Client: The target is a co-chaperone DjlA N-terminal domain-containing protein from unclassified Acidobacteriota: MDEALLALLIGAMNANDHVSPEEGARAHNIIWSMRRFRRKSGETVERLIERMRQLIEEHGPERAVAAAARALPARLRKSAFAVAADLVLTDGRLEGSERRYLIALGHGLTLDSKIINGILEVMRVKNAI

The starting minibinder is: ERRIKVDVRGEPVEVILRKKNGDTYEATIKYKGKTYRLEMNKDLSKKPKAYVDGKEVPLSKFNEDEARIILLFYLNLLYVIMKQ

Backbone model:
């Protein structure tokens, strides 16, 4: 569960062609604010990291992120998409490869286009300020 | 090396990401008087190692705040290594 969310954050960061300190800071803030990562013990974090290592060994680094994301339960897919969109839209722009990545991600999570576009619009509005 | 400024429970701190040698990357933070470091190999299937004030500590022994710091380190180091 939590590994799938972490994998989506990693995938979102990797889809962005621009690497910036702001993206690292946003990822930090997202992790610290998420209820699923709140009050996690070192043991839970160790299991998460071990699971990611197993996926990387089995699938290679590029495919491990996708494999973890496929395990995401349906009830979390909207939330996971929203988190990924928030990370990708760091400068308020939604165009080019970032838009294509997010649309593909939304469909891969079996979200309909109305949900995808609605979430993207909310994130665009939120980040405009 | 890269430097990322983050806010940890209201305290501004700086995370330092660096490549130590050809195969090893690390993330470091000074937080509440302690120095936390996570060391990762570019072979991402290898187990990361964590240190507090220079002494290795098993990942399972970290408290809630420390565990979230380690997650942040892990995310950022994976990102840096995968972008290589």
């Amino acid at each position: 569960m939590d590994e799938a969310l972490l994998a989506l954050l990693i995938g979102a960061m990797n889809a962005n062609d621009h690497v910036s300190p702001e993206e690292g800071a946003r990822a930090h803030n997202i992790i610290w604010s998420m209820r699923r990562f709140r009050r996690k013990s070192g043991e839970t974090v160790e299991r998460l990291i071990e699971r990611m290592r197993q996926l990387i060994e089995e699938h290679g680094p590029e495919r491990a992120v996708a494999a973890a994301a496929r395990a995401l339960p349906a009830r979390l897919r909207k939330s996971a998409f929203a988190v990924a969109a928030d990370l990708v839209l760091t400068d308020g722009r939604l165009e080019g490869s970032e838009r294509r990545y997010l649309i593909a991600l939304g469909h891969g999570l079996t979200l309909d286009s109305k949900i995808i576009n609605g979430i993207l619009e909310v994130m665009r509005v939120k980040n405009a300020i | 090396e890269r430097r990322i400024k983050v806010d940890v429970r209201g305290e501004p701190v700086e995370v330092i990401l660096r490549k130590k040698n050809g195969d090893t990357y690390e993330a470091t933070i000074k937080y509440k008087g302690k120095t936390y470091r996570l060391e990762m190999n570019k072979d991402l299937s290898k187990k990361p190692k964590a240190y507090v004030d220079g002494k290795e500590v098993p990942l399972s022994k970290f408290n809630e705040d420390e565990a979230r710091i380690i997650l942040l380190f892990y995310l950022n180091l994976l990102y840096v290594i995968m972008k290589q």

Consultant: All structures and binding outcomes here are computer predictions, not measurements.

Client: Is L59I+L72M an upgrade over the starting binder?

Consultant: No, it's a predicted sideways move, so the start remains the parent sequence. Binder loop residue 59 still touches target E46, and helix residue 72 still meets target H28. Both swaps conserve hydrophobic character.

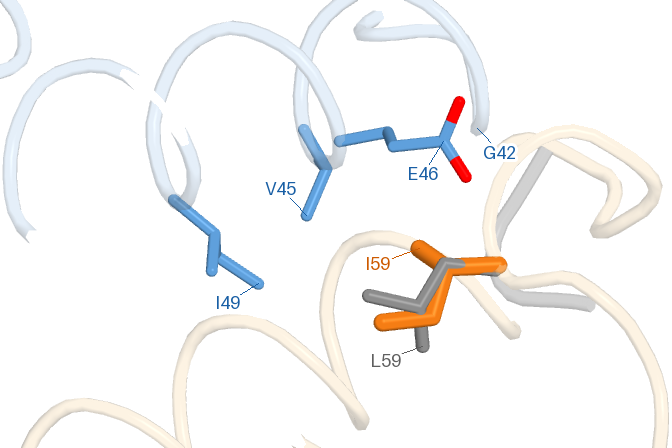
L59I near target V45, E46 and I49, with the old side chain gray, the new one orange and target residues blue. Dashes in these pictures mark polar contacts in a single prediction; the description keeps to bonds found in a majority of the models.

Client: Does V6I+L71M impair binding?

Consultant: No, predicted binding is left intact, and the parent stays. On the binder's first strand, I6 gives up target H28. In the helix, M71 keeps target V45 and L48 and trades F37 for L9, so flexible methionine seems to suit this hydrophobic patch.

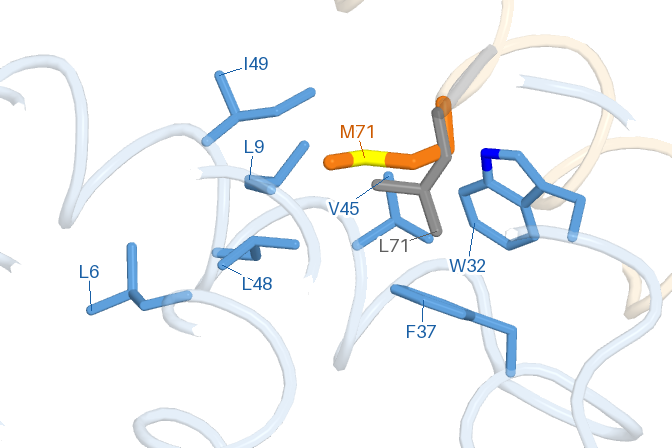
L71M among target L9, F37, V45 and L48.

Client: How does R2I+L72I compare with the parent sequence in affinity?

Consultant: It matches it closely in the predictions and isn't kept. Binder strand residue I2 rests on target V19 and P21, where arginine only grazed V19, and I72 adds target I31 and W32. These extra contacts bring no evident gain.

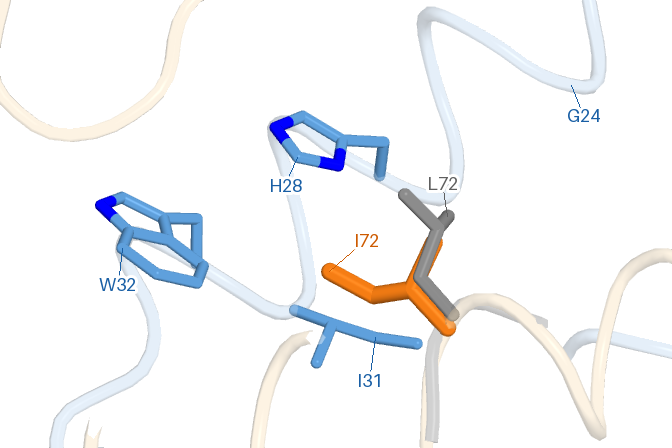
L72I beside target H28, I31 and W32.

Client: Has binding improved with I4K+K83E?

Consultant: No, predicted binding has declined. Binder I4 lay against target G24, while K83, at the helix end, hydrogen-bonded to the backbone of target N14 and N16. Neither replacement holds a steady contact, so either could be responsible.

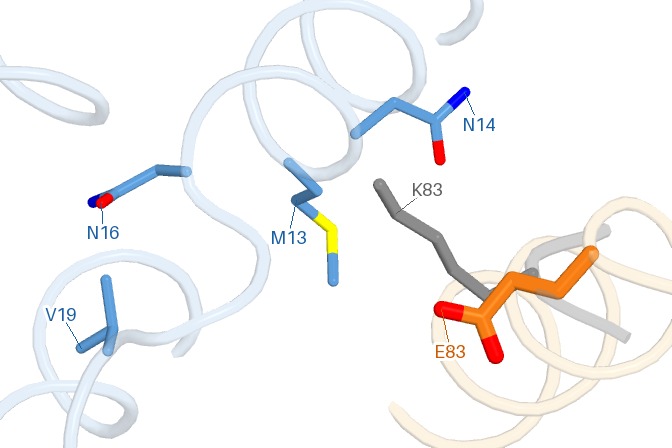
K83E near target N14, N16 and V19.

Client: Is R2M+Y79S an upgrade?

Consultant: Yes, it's a predicted upgrade and becomes the parent sequence. Binder M2 lies along target V19, S20 and P21. In the helix, S79 loses tyrosine's hydrogen bond to the target M13 backbone but makes one to N14, while binder K83 now bonds to the backbone of target M13 and H18. The smaller residue may let the helix end settle differently, though neither edit is isolated.

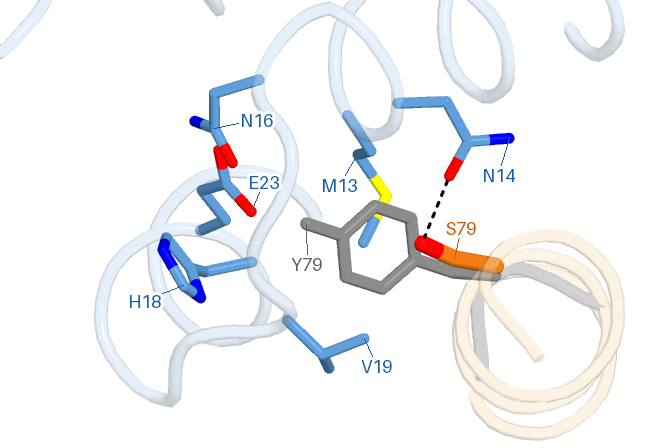
Y79S beside target M13, N14 and V19.

Client: Does F62Q+I69Q impair binding?

Consultant: Yes, predicted binding is severely impaired. Binder loop residue F62 shares a backbone hydrogen bond with target G42, which Q62 scarcely reaches. Helix residue Q69 actually touches target W32 more than isoleucine did. Losing two hydrophobic side chains may unsettle the binder's own fold.

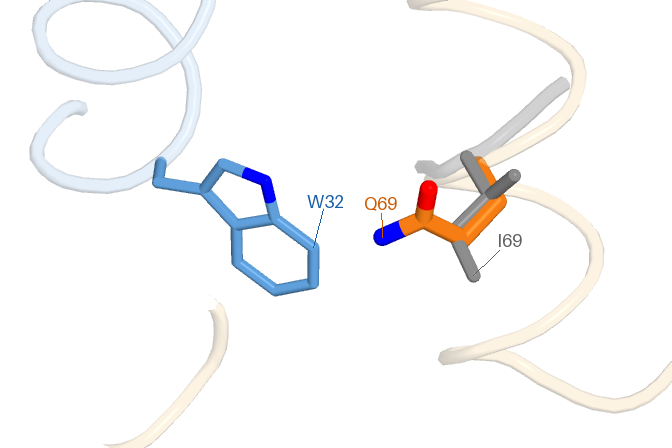
I69Q next to target W32.

Client: How does V80E+K83R compare?

Consultant: Its predicted affinity is close to the parent's, so it isn't adopted. Binder V80 only brushed target V19, and E80 has no steady partner. R83 retains the bond to the target M13 backbone but loses lysine's bond to H18 and salt bridge with E23, suggesting those two are dispensable.

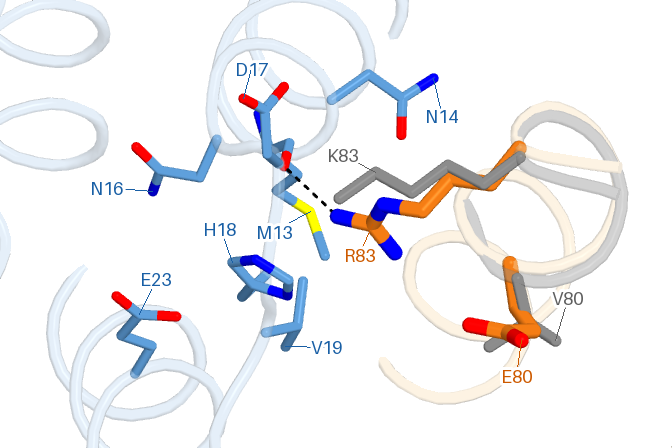
K83R and V80E near target M13, H18, V19 and E23.

Client: Does L44F+R68M improve binding?

Consultant: No, predicted binding is on a par, and the parent stands. Binder loop residue F44 gains a backbone hydrogen bond to target R53 as binder S45 and K46 lose theirs. In the helix, M68 still touches target W32 and F37 without arginine's bond to the W32 backbone. Gains and losses may cancel.

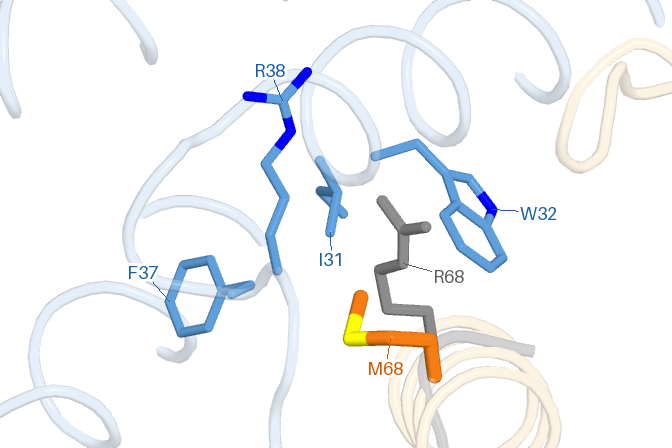
R68M against target W32, F37 and R38.

Client: Is M2R+L71V an upgrade?

Consultant: No, it's a predicted downgrade. Arginine at binder position 2 surrenders methionine's contacts along target V19 to P21. V71 keeps target V45 and gains I31, but loses L6 and F37, perhaps because it is too short. Both edits plausibly cost hydrophobic contact.

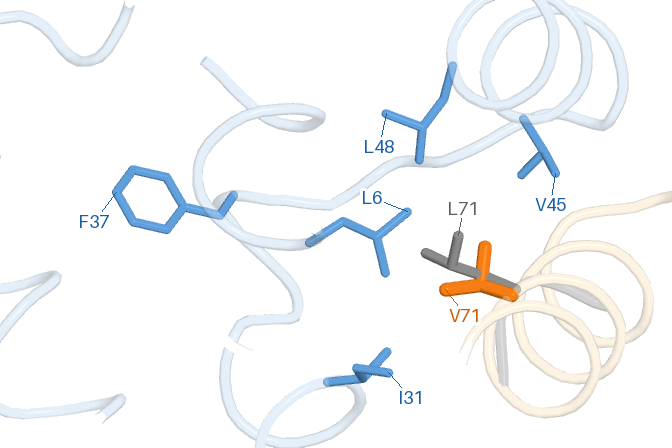
L71V among target L6, I31, F37 and V45.

Client: Does L72H+Y74K impair binding?

Consultant: Yes, predicted binding is badly impaired, and no reliable bound arrangement emerges. In the parent's helix, L72 meets target H28, and Y74 covers target L6, I49 and M52. A charge on that hydrophobic surface is a likely problem, though histidine may contribute.

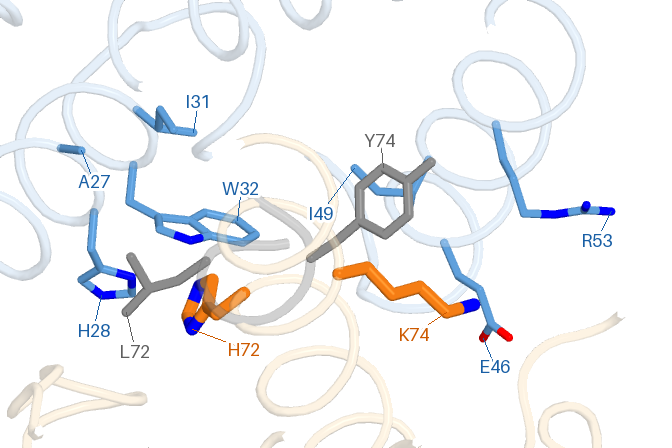
Y74K and L72H with target H28, I31, I49 and R53.

Client: How does P48A+L71F compare?

Consultant: It falls short of the parent in predicted affinity. Binder loop residue A48 loses proline's contact with target I49. F71 keeps target L6, F37 and V45 and adds I49, so the loss may come from the loop or from fitting a rigid ring into leucine's place.

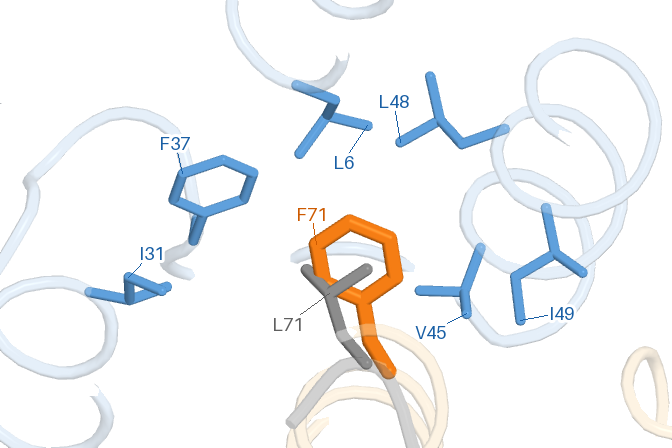
L71F among target L6, F37, V45 and I49.

Client: Has binding improved with I4A+K47R?

Consultant: No, it is predicted to decline. Binder I4 spans target P21, G24 and A25, while alanine reaches only P21. Binder loop residue R47 gains a salt bridge with target E50 but sits close to the positive R53. Lost coverage and repulsion could both matter.

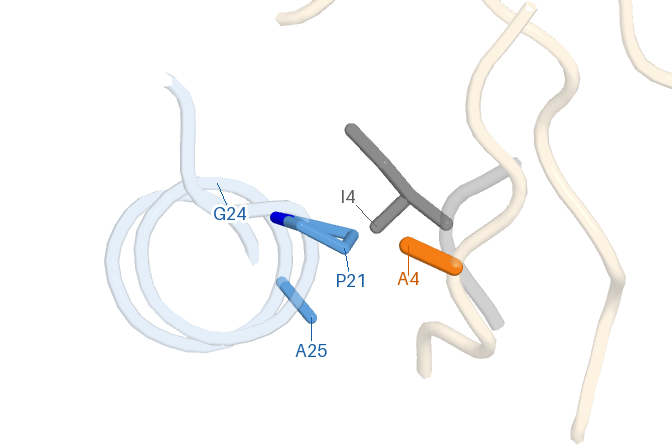
I4A facing target P21, G24 and A25.

Client: Is P48V+L75V an upgrade?

Consultant: Yes, the predictions make it an upgrade and the new parent sequence. Binder V48 keeps the contact with target I49. In the helix, V75 retains target M13, drops L6, L9 and I10, and picks up I31, while binder L78 reaches target I56. A smaller side chain may seat the helix better, but the contacts don't clearly explain the gain.

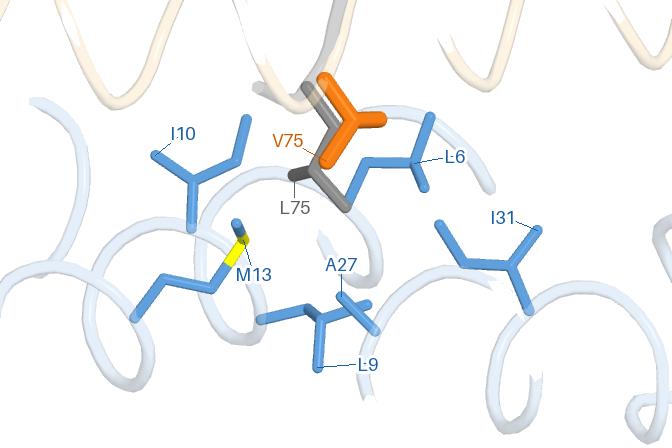
L75V among target L6, I10, M13 and I31.

Client: Does L59I+M82R impair binding?

Consultant: Yes, the predicted loss is large. Binder I59 still touches target E46. Near the helix end, R82 keeps methionine's contact with target P61 and adds N14 and a salt bridge with E62. Since L59I was tolerated earlier, suspicion falls on arginine, although its contacts don't reveal why.

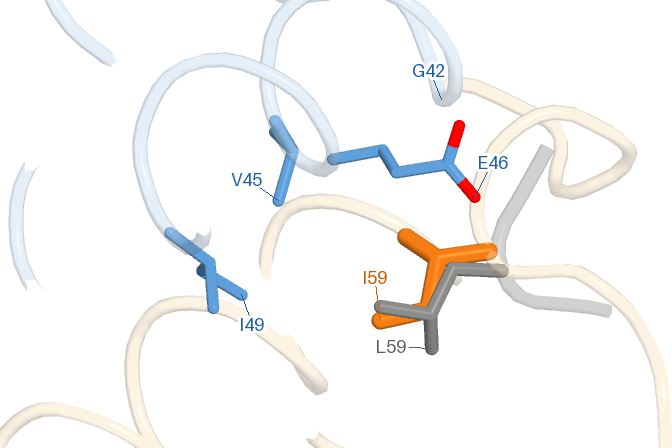
L59I beside target V45, E46 and I49.

Client: How does L59Y+I69S compare?

Consultant: It falls far short in the predictions, with no dependable docked structure. The parent's L59 touches target E46, and its I69 only skims target W32. A bulky ring in the loop or a small polar residue in the helix might disturb the binder's shape.

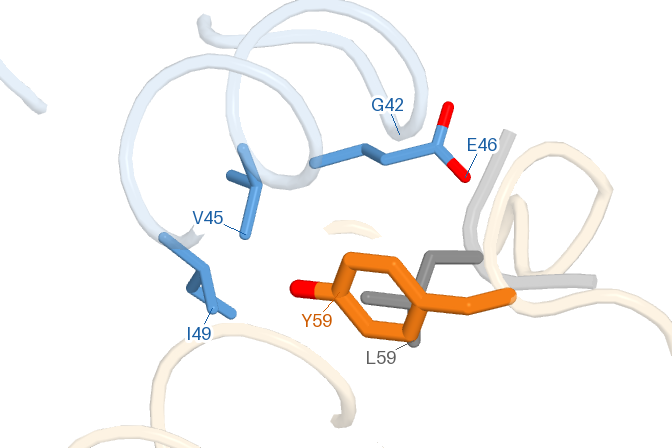
L59Y overlaid on the earlier design's pose, near target V45, E46 and I49.

Client: Does S60H+Y74E improve binding?

Consultant: No, predicted binding declines sharply. Binder loop residue H60 touches target E43, as serine did. E74 keeps target I49 but loses M52. Both charges tried at binder position 74 now accompany large losses, which suggests this surface prefers an uncharged residue.

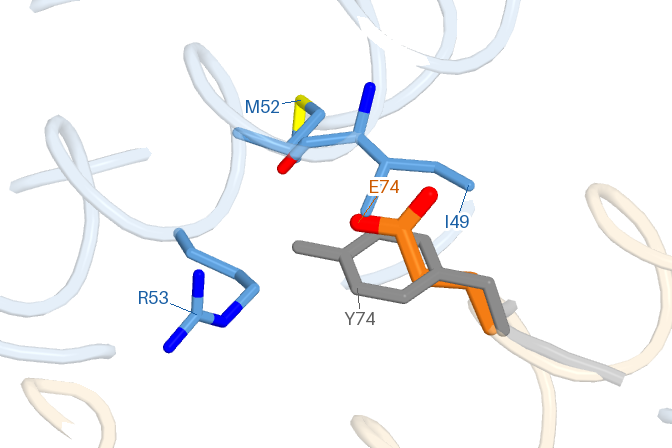
Y74E facing target I49, M52 and R53.

Client: Is R68D+M82Y an upgrade?

Consultant: No, it's a downgrade in the predictions. Binder D68 keeps target W32 but loses R38, while Y82 adds target N14 and a hydrogen bond to the P61 backbone. Methionine was tolerated at 68, so length may matter there, though the ring at 82 could also be at fault.

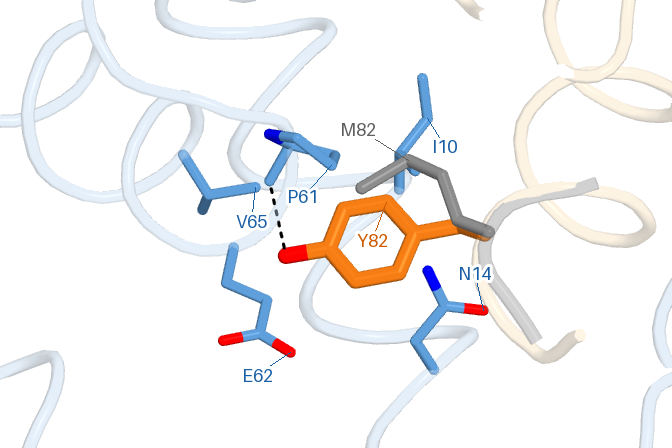
M82Y near target N14, P61 and E62.

Client: Does L72S+K83H impair binding?

Consultant: No, it improves predicted binding and becomes the parent sequence. Binder S72 hydrogen-bonds to target H28, which leucine only touched, and trades W32 for I31. Binder R9 and I69 now meet target W32. H83 gives up lysine's hydrogen bonds and rests against target N14, D17 and V19. A small hydroxyl plausibly suits the histidine's polar ring, but either edit could supply the gain.

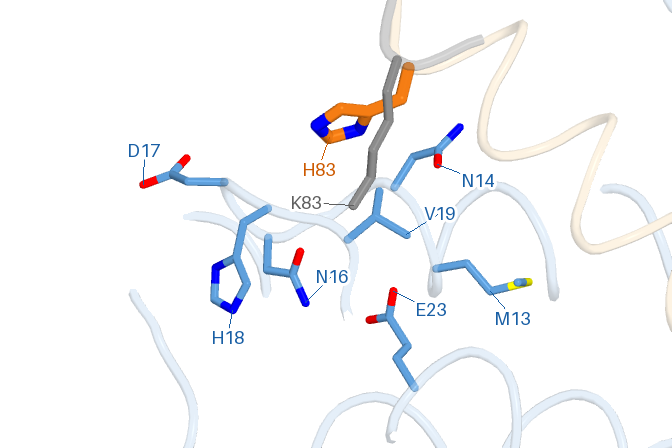
K83H beside target N14, D17 and V19.

Client: How does S60N+I69A compare?

Consultant: It falls far short in predicted affinity. Binder N60 still touches target E43 and A69 still touches target W32, so their contacts don't explain it. Every replacement of binder I69 or S60 accompanies a large loss, hinting at structural roles, though none is tested alone.

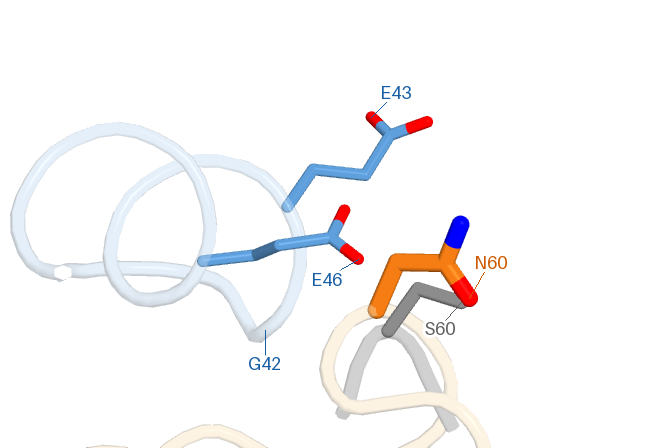
S60N near target G42, E43 and E46.

Client: Which design is best overall?

Consultant: The one carrying R2M+Y79S, P48V+L75V and L72S+K83H, which is predicted to bind far better than the start, with a confidently modelled interface: EMRIKVDVRGEPVEVILRKKNGDTYEATIKYKGKTYRLEMNKDLSKKVKAYVDGKEVPLSKFNEDEARIILSFYVNLLSVIMHQ

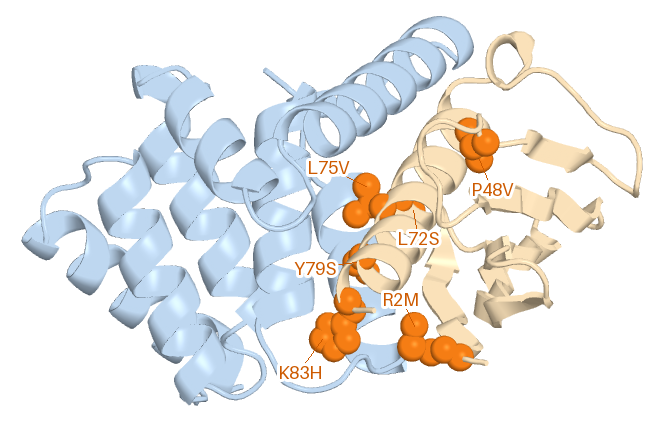
The final complex, with the target pale blue, the binder pale orange and side chains that differ from the start as orange spheres.

Client: What does this target want from a binder?

Consultant: The predictions favor a helix with a hydrophobic center. That means leucine or methionine at binder position 71 against target F37, V45 and L48, tyrosine at 74 over target I49 and M52, compact valine at 75 by target L6, I10 and I31, and methionine at 82 by target I56 and P61. Around it, they favor serines at 72 and 79 that hydrogen-bond to target H28 and N14, histidine at 83 by target V19, and a long side chain at 68 across target W32 and F37.

On either side, binder M2 and I4 cover the target from V19 to A25, while the loops make backbone hydrogen bonds to target R53 and G42. Binder S60, F62 and I69 are best retained.

The predictions discourage charges at binder positions 4, 74 and 82, acids at 68 and 83, alanine at 4 or 48, and valine or phenylalanine at 71. Because edits come in pairs, each preference is an inference, and an added contact or salt bridge doesn't reliably mean better predicted binding.